# Binding a SnoaL-like domain: pocket, strand and loop

The site on this SnoaL-like domain-containing protein poses a mixed chemical problem. A largely hydrophobic pocket, with histidines among its walls, lies beside a strand and a loop rich in proline and arginine, so a binder meets greasy surface, hydrogen-bonding groups and positive charge close together.

Target sequence: MTTQTDQAEITGLVDRFFRALDAREFTPGWADGFLTPDARMETPLGTSEGAAAVRATEEALGRYDRTQHLASGVIADTDERADGAAGTARASWNALMVHVHHDATLFQVGGVFEAELTRTGDGWRFARTAVRAVWTQGRPPARVARTPARQPSAPQVG

Starting minibinder, 73 residues: GIDLEKLIELLEKNPEELFDYLIENYFSGNPEVNENAKEYFLEVYEELKEEGASPEEIVEEAIEILAGYYFIL

Co-folded model of the target and the binder:
């Protein structure tokens, strides 16, 4: 059973998480307000966990000049707990994720997030997230062959 | 893990076989997104060939393109 307070708190967590991704203030521990220590992030490439998930997030976003993540339509369902001390929840929401390349072009993804959450003494935290792409427009960076170790001599014209 | 020798072998046949193999064996994503990723890879592949990229560099780029579409944040 989901209370209005739990719904509002989970929606706020989603919104604050997306705002943190765009703010990019990735100081040590920044994710502690959002994720459980062993949180899992599931993608078609596989699942990352804990510190590895946080690093993958930082690296993925760092490929772009800036980003804007928009969440809407948060639906949350909490589970009743036998001991009453800590709850779990499932949530889903629509996401529009806009990535701005250094040359000002865009890569956009419309998708659906699904999450499992755990109630802690300091509030709700994501224990698992998964995202399914519905559509994309534009292109992500292609960086492997074009990322020099130390700006070599001027690029070849030709 | 990923078998680099197998991926290079597929690339030598043609770039579409490499990319289809990656999708079929490592990505269970949305077919439309997979088509977008494939179209982009084939364009990048032509550029990498013109620049003299090694087969290993081309395989790594295919994987990076798919990662860009599927590490969605």
């Amino acid at each position: 059973m989901t209370t209005q307070t739990d719904q509002a708190e989970i929606t706020g967590l989603v919104d604050r998480f997306f705002r943190a991704l765009d703010a990019r203030e990735f100081t040590p521990g920044w994710a502690d307000g959002f994720l459980t220590p062993d949180a899992r992030m599931e993608t078609p490439l596989g699942t990352s966990e804990g510190a590895a998930a946080v690093r993958a997030t930082e690296e993925a976003l760092g490929r772009y000049d800036r980003t804007q993540h928009l969440a809407s339509g948060v639906i949350a369902d909490t589970d009743e707990r036998a001991d009453g001390a800590a709850g779990t929840a499932r949530a889903s929401w629509n996401a529009l994720m806009v990535h701005v390349h250094h040359d000002a072009t865009l890569f956009q993804v419309g998708g659906v997030f699904e999450a499992e959450l755990t109630r802690t003494g300091d509030g709700w935290r994501f224990a698992r997230t998964a995202v399914r792409a519905v559509w994309t427009q534009g292109r992500p960076p292609a960086r492997v062959a074009r990322t020099p170790a130390r700006q070599p001599s001027a690029p070849q014209v030709g | 893990g990923i078998d680099l020798e197998k991926l290079i072998e597929l690339l030598e046949k043609n770039p579409e076989e490499l990319f289809d193999y990656l999708i079929e064996n490592y990505f269970s994503g949305n077919p439309e997104v997979n088509e977008n990723a494939k179209e982009y890879f084939l364009e990048v592949y032509e550029e990498l060939k013109e620049e003299g990229a090694s087969p290993e560099e081309i395989v790594e780029e295919a994987i990076e393109i798919l990662a860009g579409y599927y590490f969605i944040l």

All structures here, and all verdicts on whether binding rises, falls or holds, are computed rather than measured. Each round alters the current lead, meaning the best design so far. Target residues are labelled as such, and all others belong to the binder.

## Helices 3 and 4 and the binder's tail

Q: Round 1 puts leucine in place of Val44, which grazes target Ala142, and valine in place of Leu48, which has no lasting target contact. Would this be a stronger or a weaker candidate?

A: Neither; it is predicted to be about equivalent, and the starting design remains the current lead. Leu44 still only grazes target Ala142 and Val48 finds no partner, although Glu64 now meets target Arg143. Conservative swaps at the fringe probably change too little to matter.

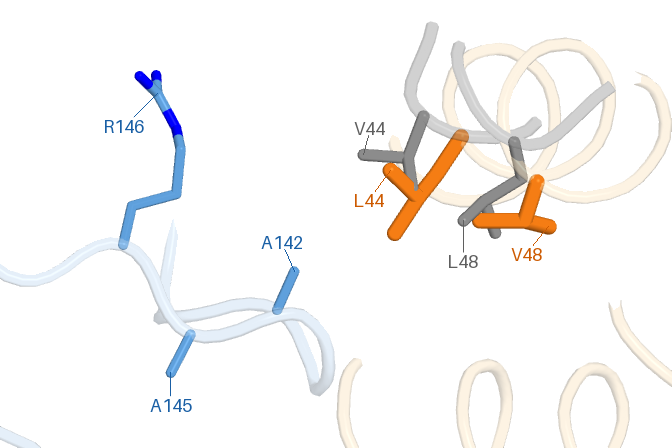
Leucine in place of Val44 and valine in place of Leu48, with old side chains gray, new ones orange, and target Ala142, Ala145 and Arg146 blue. Each close-up shows one of several predicted models, with close polar atoms joined by dashes; the description keeps to bonds found in a majority of the models.

Q: Round 2 puts aspartate in place of Glu61 and glutamate in place of Tyr69. Glu61 touches target Ala142 and hydrogen-bonds to the target's Arg143 backbone, while Tyr69 rests against target Phe107, Thr136 and Pro140. Might this weaken binding?

A: Yes, predicted binding is far weaker, and the pair is dropped. No reliable bound arrangement emerges, so there are no contacts to read. A carboxylate plausibly suits the ring's largely nonpolar surroundings poorly, though neither substitution is tested alone.

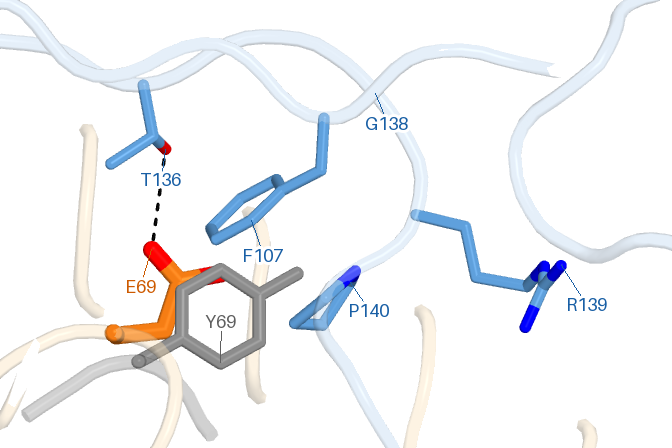
Glutamate in place of Tyr69, with target Phe107, Thr136 and Pro140.

Q: Round 3 tries aspartate in place of Tyr40, which lies against target Arg139, Pro140 and Ala142, and proline in place of Ile72, which touches target Met97, Val109, Val131 and Ala133. Better, worse or equivalent?

A: A better binder by prediction, and the pair enters the current lead. Asp40 touches target Arg139 and forms a salt bridge with target Arg146, while Pro72 keeps its predecessor's partners except target Ala133. Glu47 reaches target Val144 and Ile63 reaches target Leu45, though Glu64 loses its bridge to target Arg63. An acid may suit the basic loop, and proline may stiffen the tail; their shares cannot be separated.

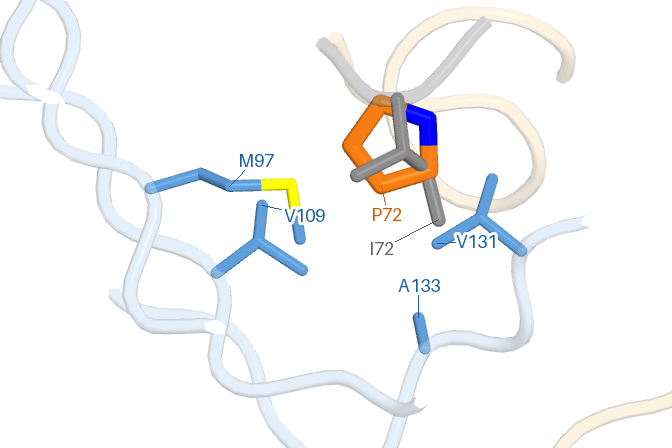
Proline in place of Ile72, with target Met97, Val109, Val131 and Ala133.

## Facing the target's arginine-rich loop

Q: Round 4 puts glutamine in place of both Asn30 and Glu61, which hydrogen-bond to the target backbone at Val134 and Arg143 respectively. Does this make a better binder?

A: No, it is modelled as much the same and is not kept. Gln30 rests on target Val134 and Gln61 on target Ala142, without those hydrogen bonds. Neither bond appears essential here.

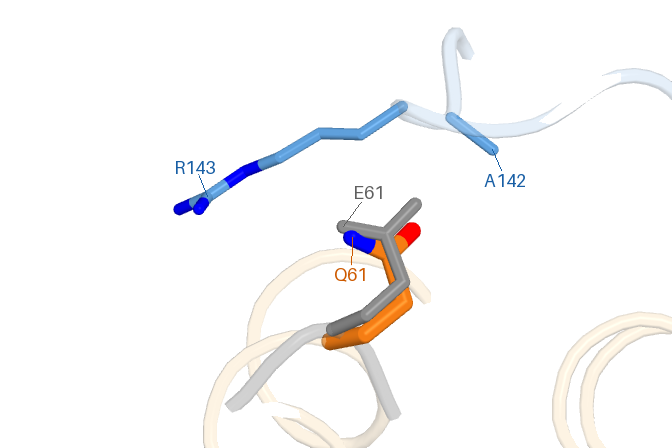
Glutamine in place of Glu61, with target Ala142 and Arg143.

Q: Round 5 puts isoleucine in place of Glu46, which has no regular target partner, and lysine in place of Glu61, which lies against target Arg143. Would the variant be stronger or weaker?

A: Far weaker, the prediction suggests, so the current lead stands. Ile46 makes no lasting contact, while Lys61 brings positive charge close to target Arg143. The binder shifts, losing Asp40's bridge to target Arg146 and its contacts with target Val144. Charge repulsion is the likeliest cause.

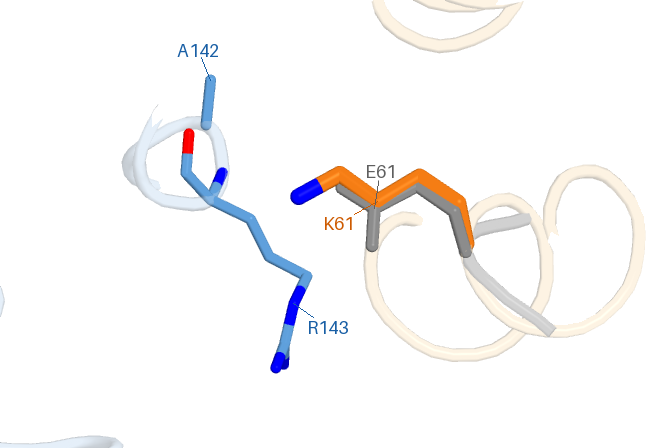
Lysine in place of Glu61, with target Ala142 and Arg143 and the old binder laid onto the new pose.

Q: Round 6 puts tryptophan in place of both Leu48, which now touches target Val144, and Tyr69, seated on target Phe107, Thr136 and Pro140. Could you tell me whether this weakens binding?

A: Yes, a weaker binder is predicted, and it is set aside. Both rings keep the old partners, with Trp48 adding target Arg143 and Trp69 adding target Arg139. However, Val33 leaves target Trp135 and Glu47 leaves target Val144, so the added bulk may disturb the neighbouring fit.

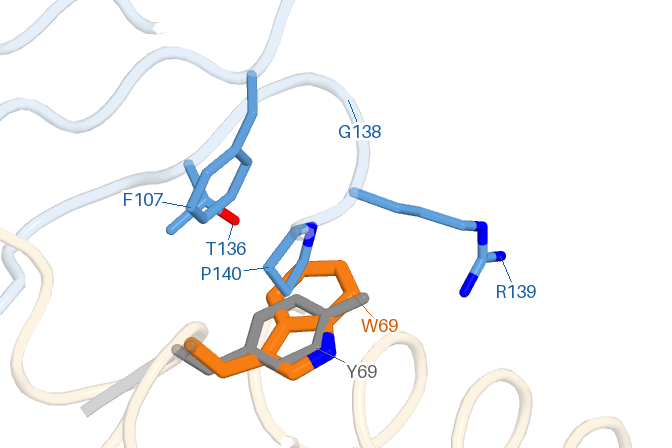
Tryptophan in place of Tyr69, with target Phe107, Thr136, Arg139 and Pro140.

Q: Round 7 puts leucine in place of both Ile65, which skims target Pro140, and Tyr69, whose ring meets target Phe107, Thr136 and Pro140. Better, worse or equivalent?

A: Far worse, as computed, and neither is kept. Leu65 settles on target Pro140, but Leu69 misses target Thr136. Asn36 loses its hydrogen bond to that threonine and Asp40 its bridge to target Arg146, although the binder gains contacts with target Arg132 and Ala133. Leucine may lack the reach and flat shape that hold this region in place.

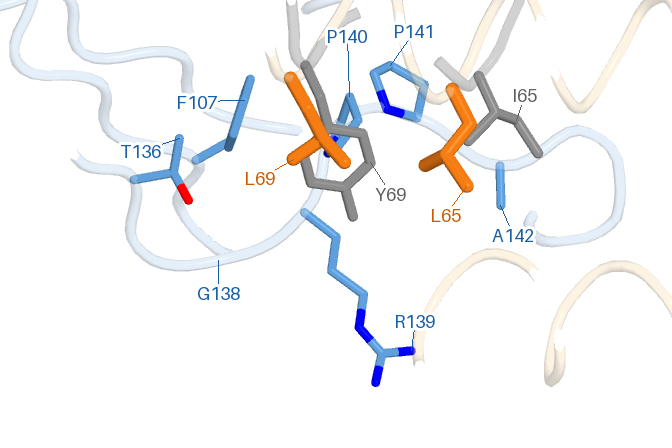
Leucine in place of Tyr69 and of Ile65, with target Phe107, Thr136 and Pro140.

## The loop before helix 3, and the middle of helix 4

Q: Round 8 tries threonine in place of Phe27, which covers target Pro44 and Leu45, and alanine in place of Glu64, which only brushes target Arg63. Does binding improve?

A: No, expected binding is about the same, and the current lead stays. Thr27 retains only target Pro44, and Ala64 has no stable partner. Ile63 leaves target Leu45 while Phe71 gains target Ala56. Neither original side chain seems to contribute much.

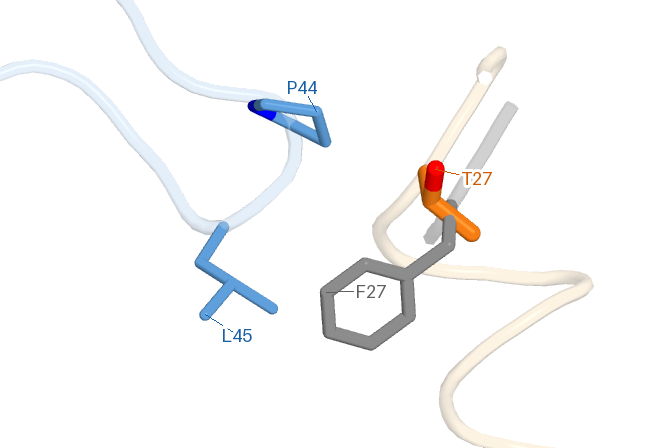
Threonine in place of Phe27, with target Pro44 and Leu45.

Q: Round 9 puts alanine in place of Asn30, hydrogen-bonded to the target's Val134 backbone, and phenylalanine in place of Glu64, at the edge of target Arg63. Would this be a stronger or a weaker candidate?

A: Stronger, by prediction, and it becomes the current lead. Ala30 touches target Val134 and makes a backbone-to-backbone hydrogen bond with target Ala133. Phe64 lies against target Arg63, Pro141, Ala142 and Arg143. A small residue may let the binder's loop approach the strand, and the ring may add useful packing, but neither effect is isolated.

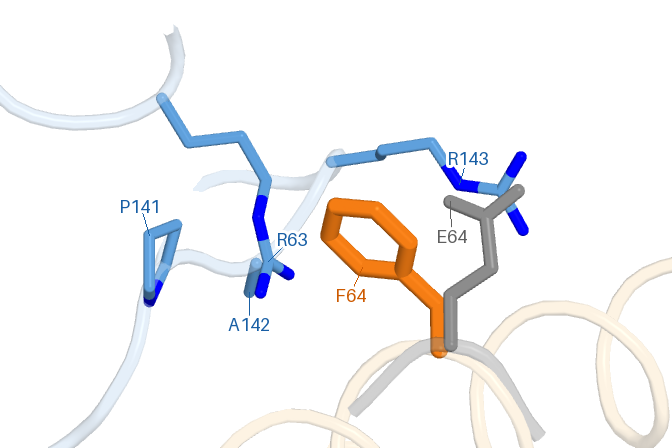
Phenylalanine in place of Glu64, with target Arg63, Pro141, Ala142 and Arg143.

## Helix 3 and the approach to the pocket

Q: Round 10 puts tyrosine in place of Asp40, now salt-bridged to target Arg139 and Arg146, and methionine in place of Phe71, which lies along target Glu42, Thr43 and Pro44. Might this be a weaker binder?

A: Yes, it is modelled as weaker and is discarded. Tyr40 touches target Arg139 and Pro140 without salt bridges, and Met71 keeps target Thr43 and Pro44. The lost charge pairing is a likely reason, in keeping with round 3, though methionine may contribute.

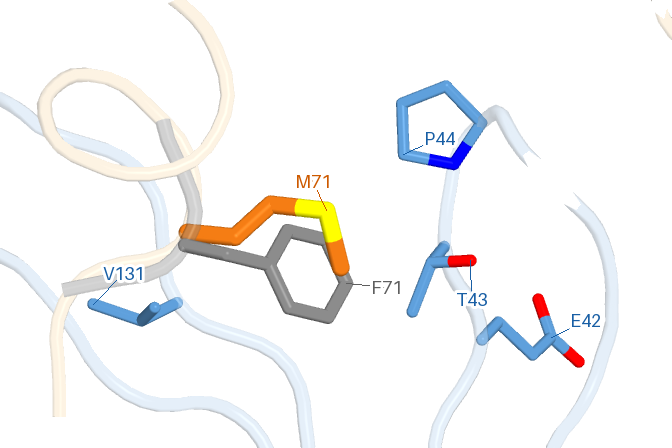
Methionine in place of Phe71, with target Glu42, Thr43, Pro44 and Val131.

Q: Round 11 tries tyrosine in place of Val33, which nestles against target Ala133 through Thr136, and leucine in place of Pro72, which touches target Met97, Val109 and Val131. Better, worse or equivalent?

A: A far worse binder is predicted, leaving the current lead unchanged. Tyr33 holds only target Ala133, Leu72 loses target Val131, and Ala30 stops packing against target Val134. Both positions may favor compact side chains, and either substitution could be responsible.

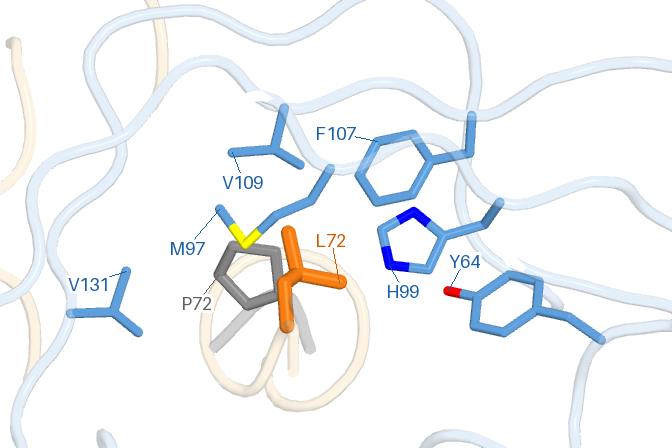
Leucine in place of Pro72, with target Met97, Val109 and Val131.

Q: Round 12 puts tyrosine in place of Val44, which touches target Arg146, and glutamine in place of Phe71, beside target Glu42, Thr43 and Pro44. Does this make a better binder?

A: No, it is computed to be about equal and is not adopted. Tyr44 spreads over target Ala142, Val144 and Arg146, hydrogen-bonding to that valine's backbone. Gln71 bonds to the target's Glu42 backbone and keeps the other partners. New hydrogen bonds may merely repay the cost of displacing water.

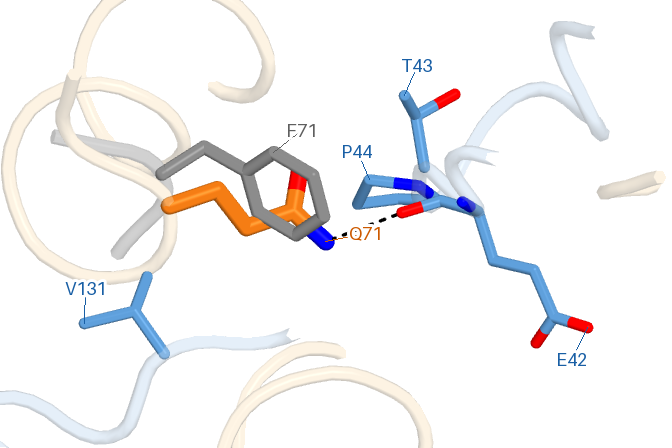
Glutamine in place of Phe71, with target Glu42, Thr43 and Pro44.

Q: Round 13 puts tyrosine in place of Glu43, salt-bridged to target Arg139, and aspartate in place of Glu61, salt-bridged to target Arg143. Would the variant be stronger or weaker?

A: Neither; predicted binding is similar, so the current lead stays. Tyr43 trades the bridge for contact with target Arg146 and Thr147, including a hydrogen bond to the latter's backbone, while Asp61 keeps its bridge. Tolerance of aspartate here points to glutamate at position 69 as the likelier problem in round 2.

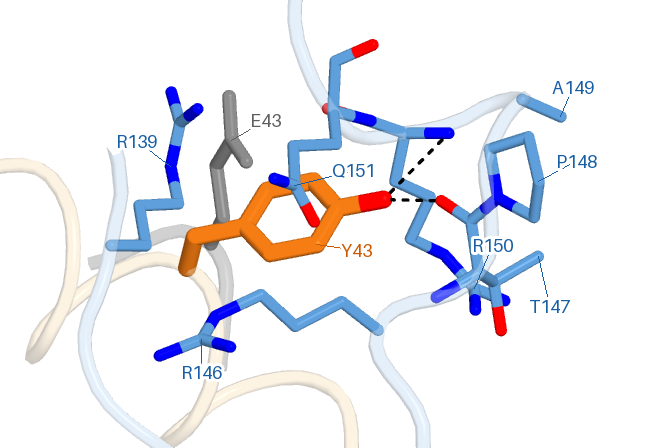
Tyrosine in place of Glu43, with target Arg139, Arg146 and Thr147.

## Helix 4 and the contacts along the target's strand

Q: Round 14 tries histidine in place of Asn36, hydrogen-bonded to target Thr136, and phenylalanine in place of Tyr69, against target Phe107, Thr136 and Pro140. Could you say whether this weakens binding?

A: Yes, modelled binding is weaker, and the pair is dropped. His36 preserves the hydrogen bonds and Phe69 touches the same residues as tyrosine, so the contacts do not explain the loss.

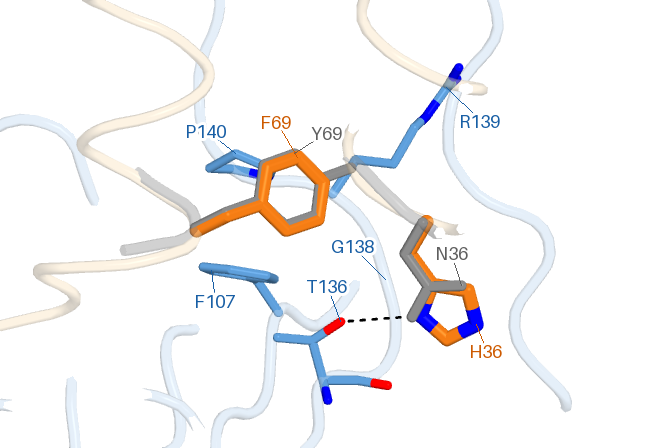
Phenylalanine in place of Tyr69 and histidine in place of Asn36, with target Phe107, Thr136 and Pro140.

Q: Round 15 puts serine in place of Ala30, which meets target Ala133 and Val134, and arginine in place of Phe64, which meets target Arg63 and Pro141 through Arg143. Better, worse or equivalent?

A: About equivalent by prediction, and not carried forward. Ser30 keeps alanine's contacts and adds a hydrogen bond to the target's Val134 backbone. Arg64 gives up the ring's packing and sits near the like charge of target Arg63, though it makes a backbone hydrogen bond there. The new bonds, including those from Glu43 to target Thr147, may offset the losses.

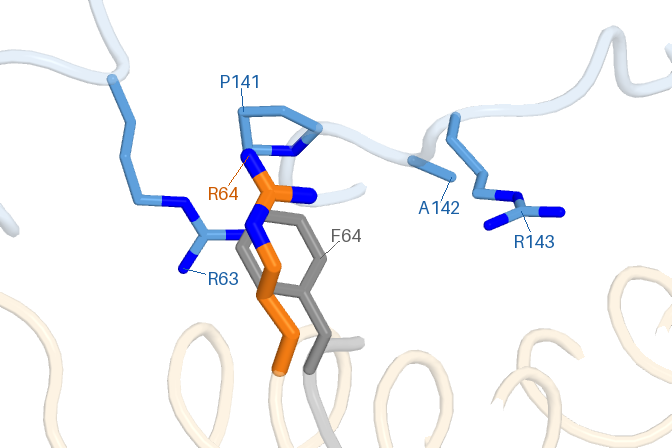
Arginine in place of Phe64, with target Arg63, Pro141, Ala142 and Arg143.

## The binder's termini and the rim of helix 3

Q: Round 16 puts methionine in place of Ile2, which touches target Leu45, and histidine in place of Phe71, along target Glu42, Thr43 and Pro44. Does binding improve?

A: No, little difference is predicted, and the current lead holds. Met2 keeps target Leu45, which Phe27 now also touches, while His71 retains only target Thr43. Together with round 12, this suggests that position 71 need not be hydrophobic.

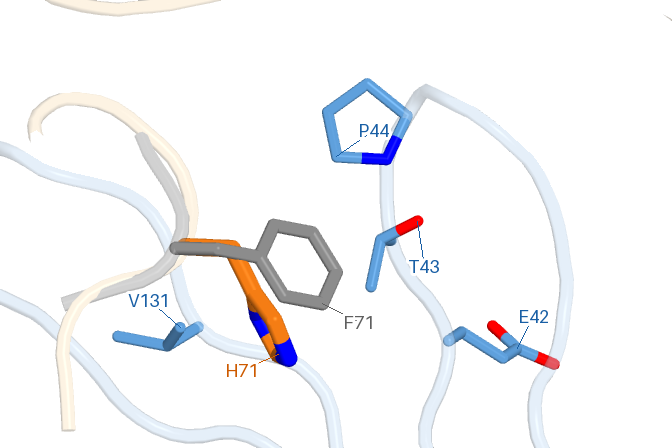
Histidine in place of Phe71, with target Glu42, Thr43 and Pro44.

Q: Round 17 puts methionine in place of Leu48, which rests on target Val144, and isoleucine in place of Leu73, which touches target Thr57 and Phe113 while its backbone bonds to target His99. Would this be a stronger or a weaker candidate?

A: Stronger, the prediction says, and both substitutions are kept. Met48 stays on target Val144. Ile73 meets target Leu21, Leu61 and Phe113, and its backbone hydrogen-bonds to target His69 as well as His99. The different branching may seat the tail more snugly in the pocket, although Met48 could share the credit.

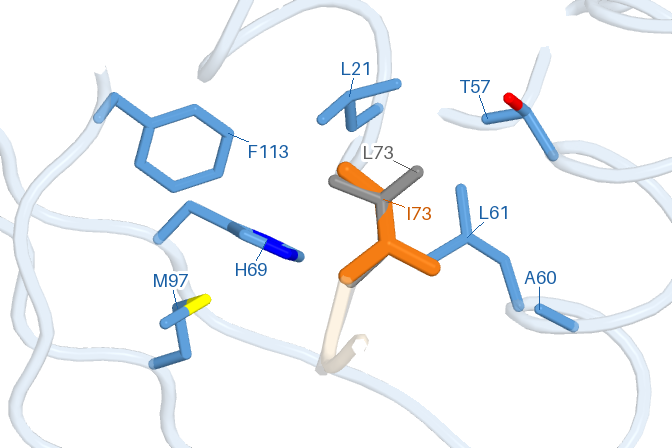
Isoleucine in place of Leu73, with target Leu21, Thr57, Leu61, His69 and Phe113.

## The whole interface

The round 17 design is the best overall, predicted to bind far better than the start and with a confidently modelled interface. It carries Asp40 and Pro72 from round 3, Ala30 and Phe64 from round 9, and Met48 and Ile73 from round 17.

Final sequence: GIDLEKLIELLEKNPEELFDYLIENYFSGAPEVNENAKEDFLEVYEEMKEEGASPEEIVEEAIFILAGYYFPI

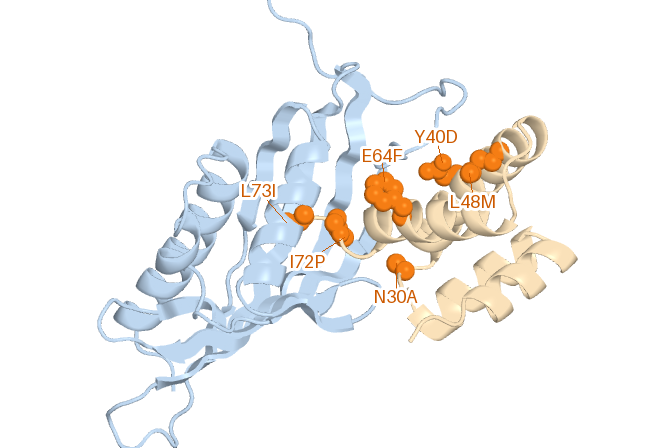
The final complex, with the target pale blue, the binder pale orange and side chains that differ from the start as orange spheres.

In the pocket, the predictions favor a compact, nonpolar tail: proline at binder position 72 and isoleucine at 73, with backbone groups available to target His69 and His99. Along the target's strand, they favor a small residue at binder position 30, valine at 33 and asparagine at 36. Tyr69 spans the target's strands and loop, and every variant replacing it fares worse, though always with a second substitution present.

Facing the target's arginines, the predictions favor aspartate at binder position 40 and an acid at 61, where neutral glutamine is also tolerated. Met48 and Phe64 supply nonpolar contact with the same loop, although the ring is replaceable when serine occupies position 30. Binder positions 2, 27, 43, 44 and 71 accept some variety. The changes to avoid, on these paired predictions, are positive charge at 61, loss of the acid at 40, replacement of Tyr69, and a bulky ring at 33 together with leucine at 72.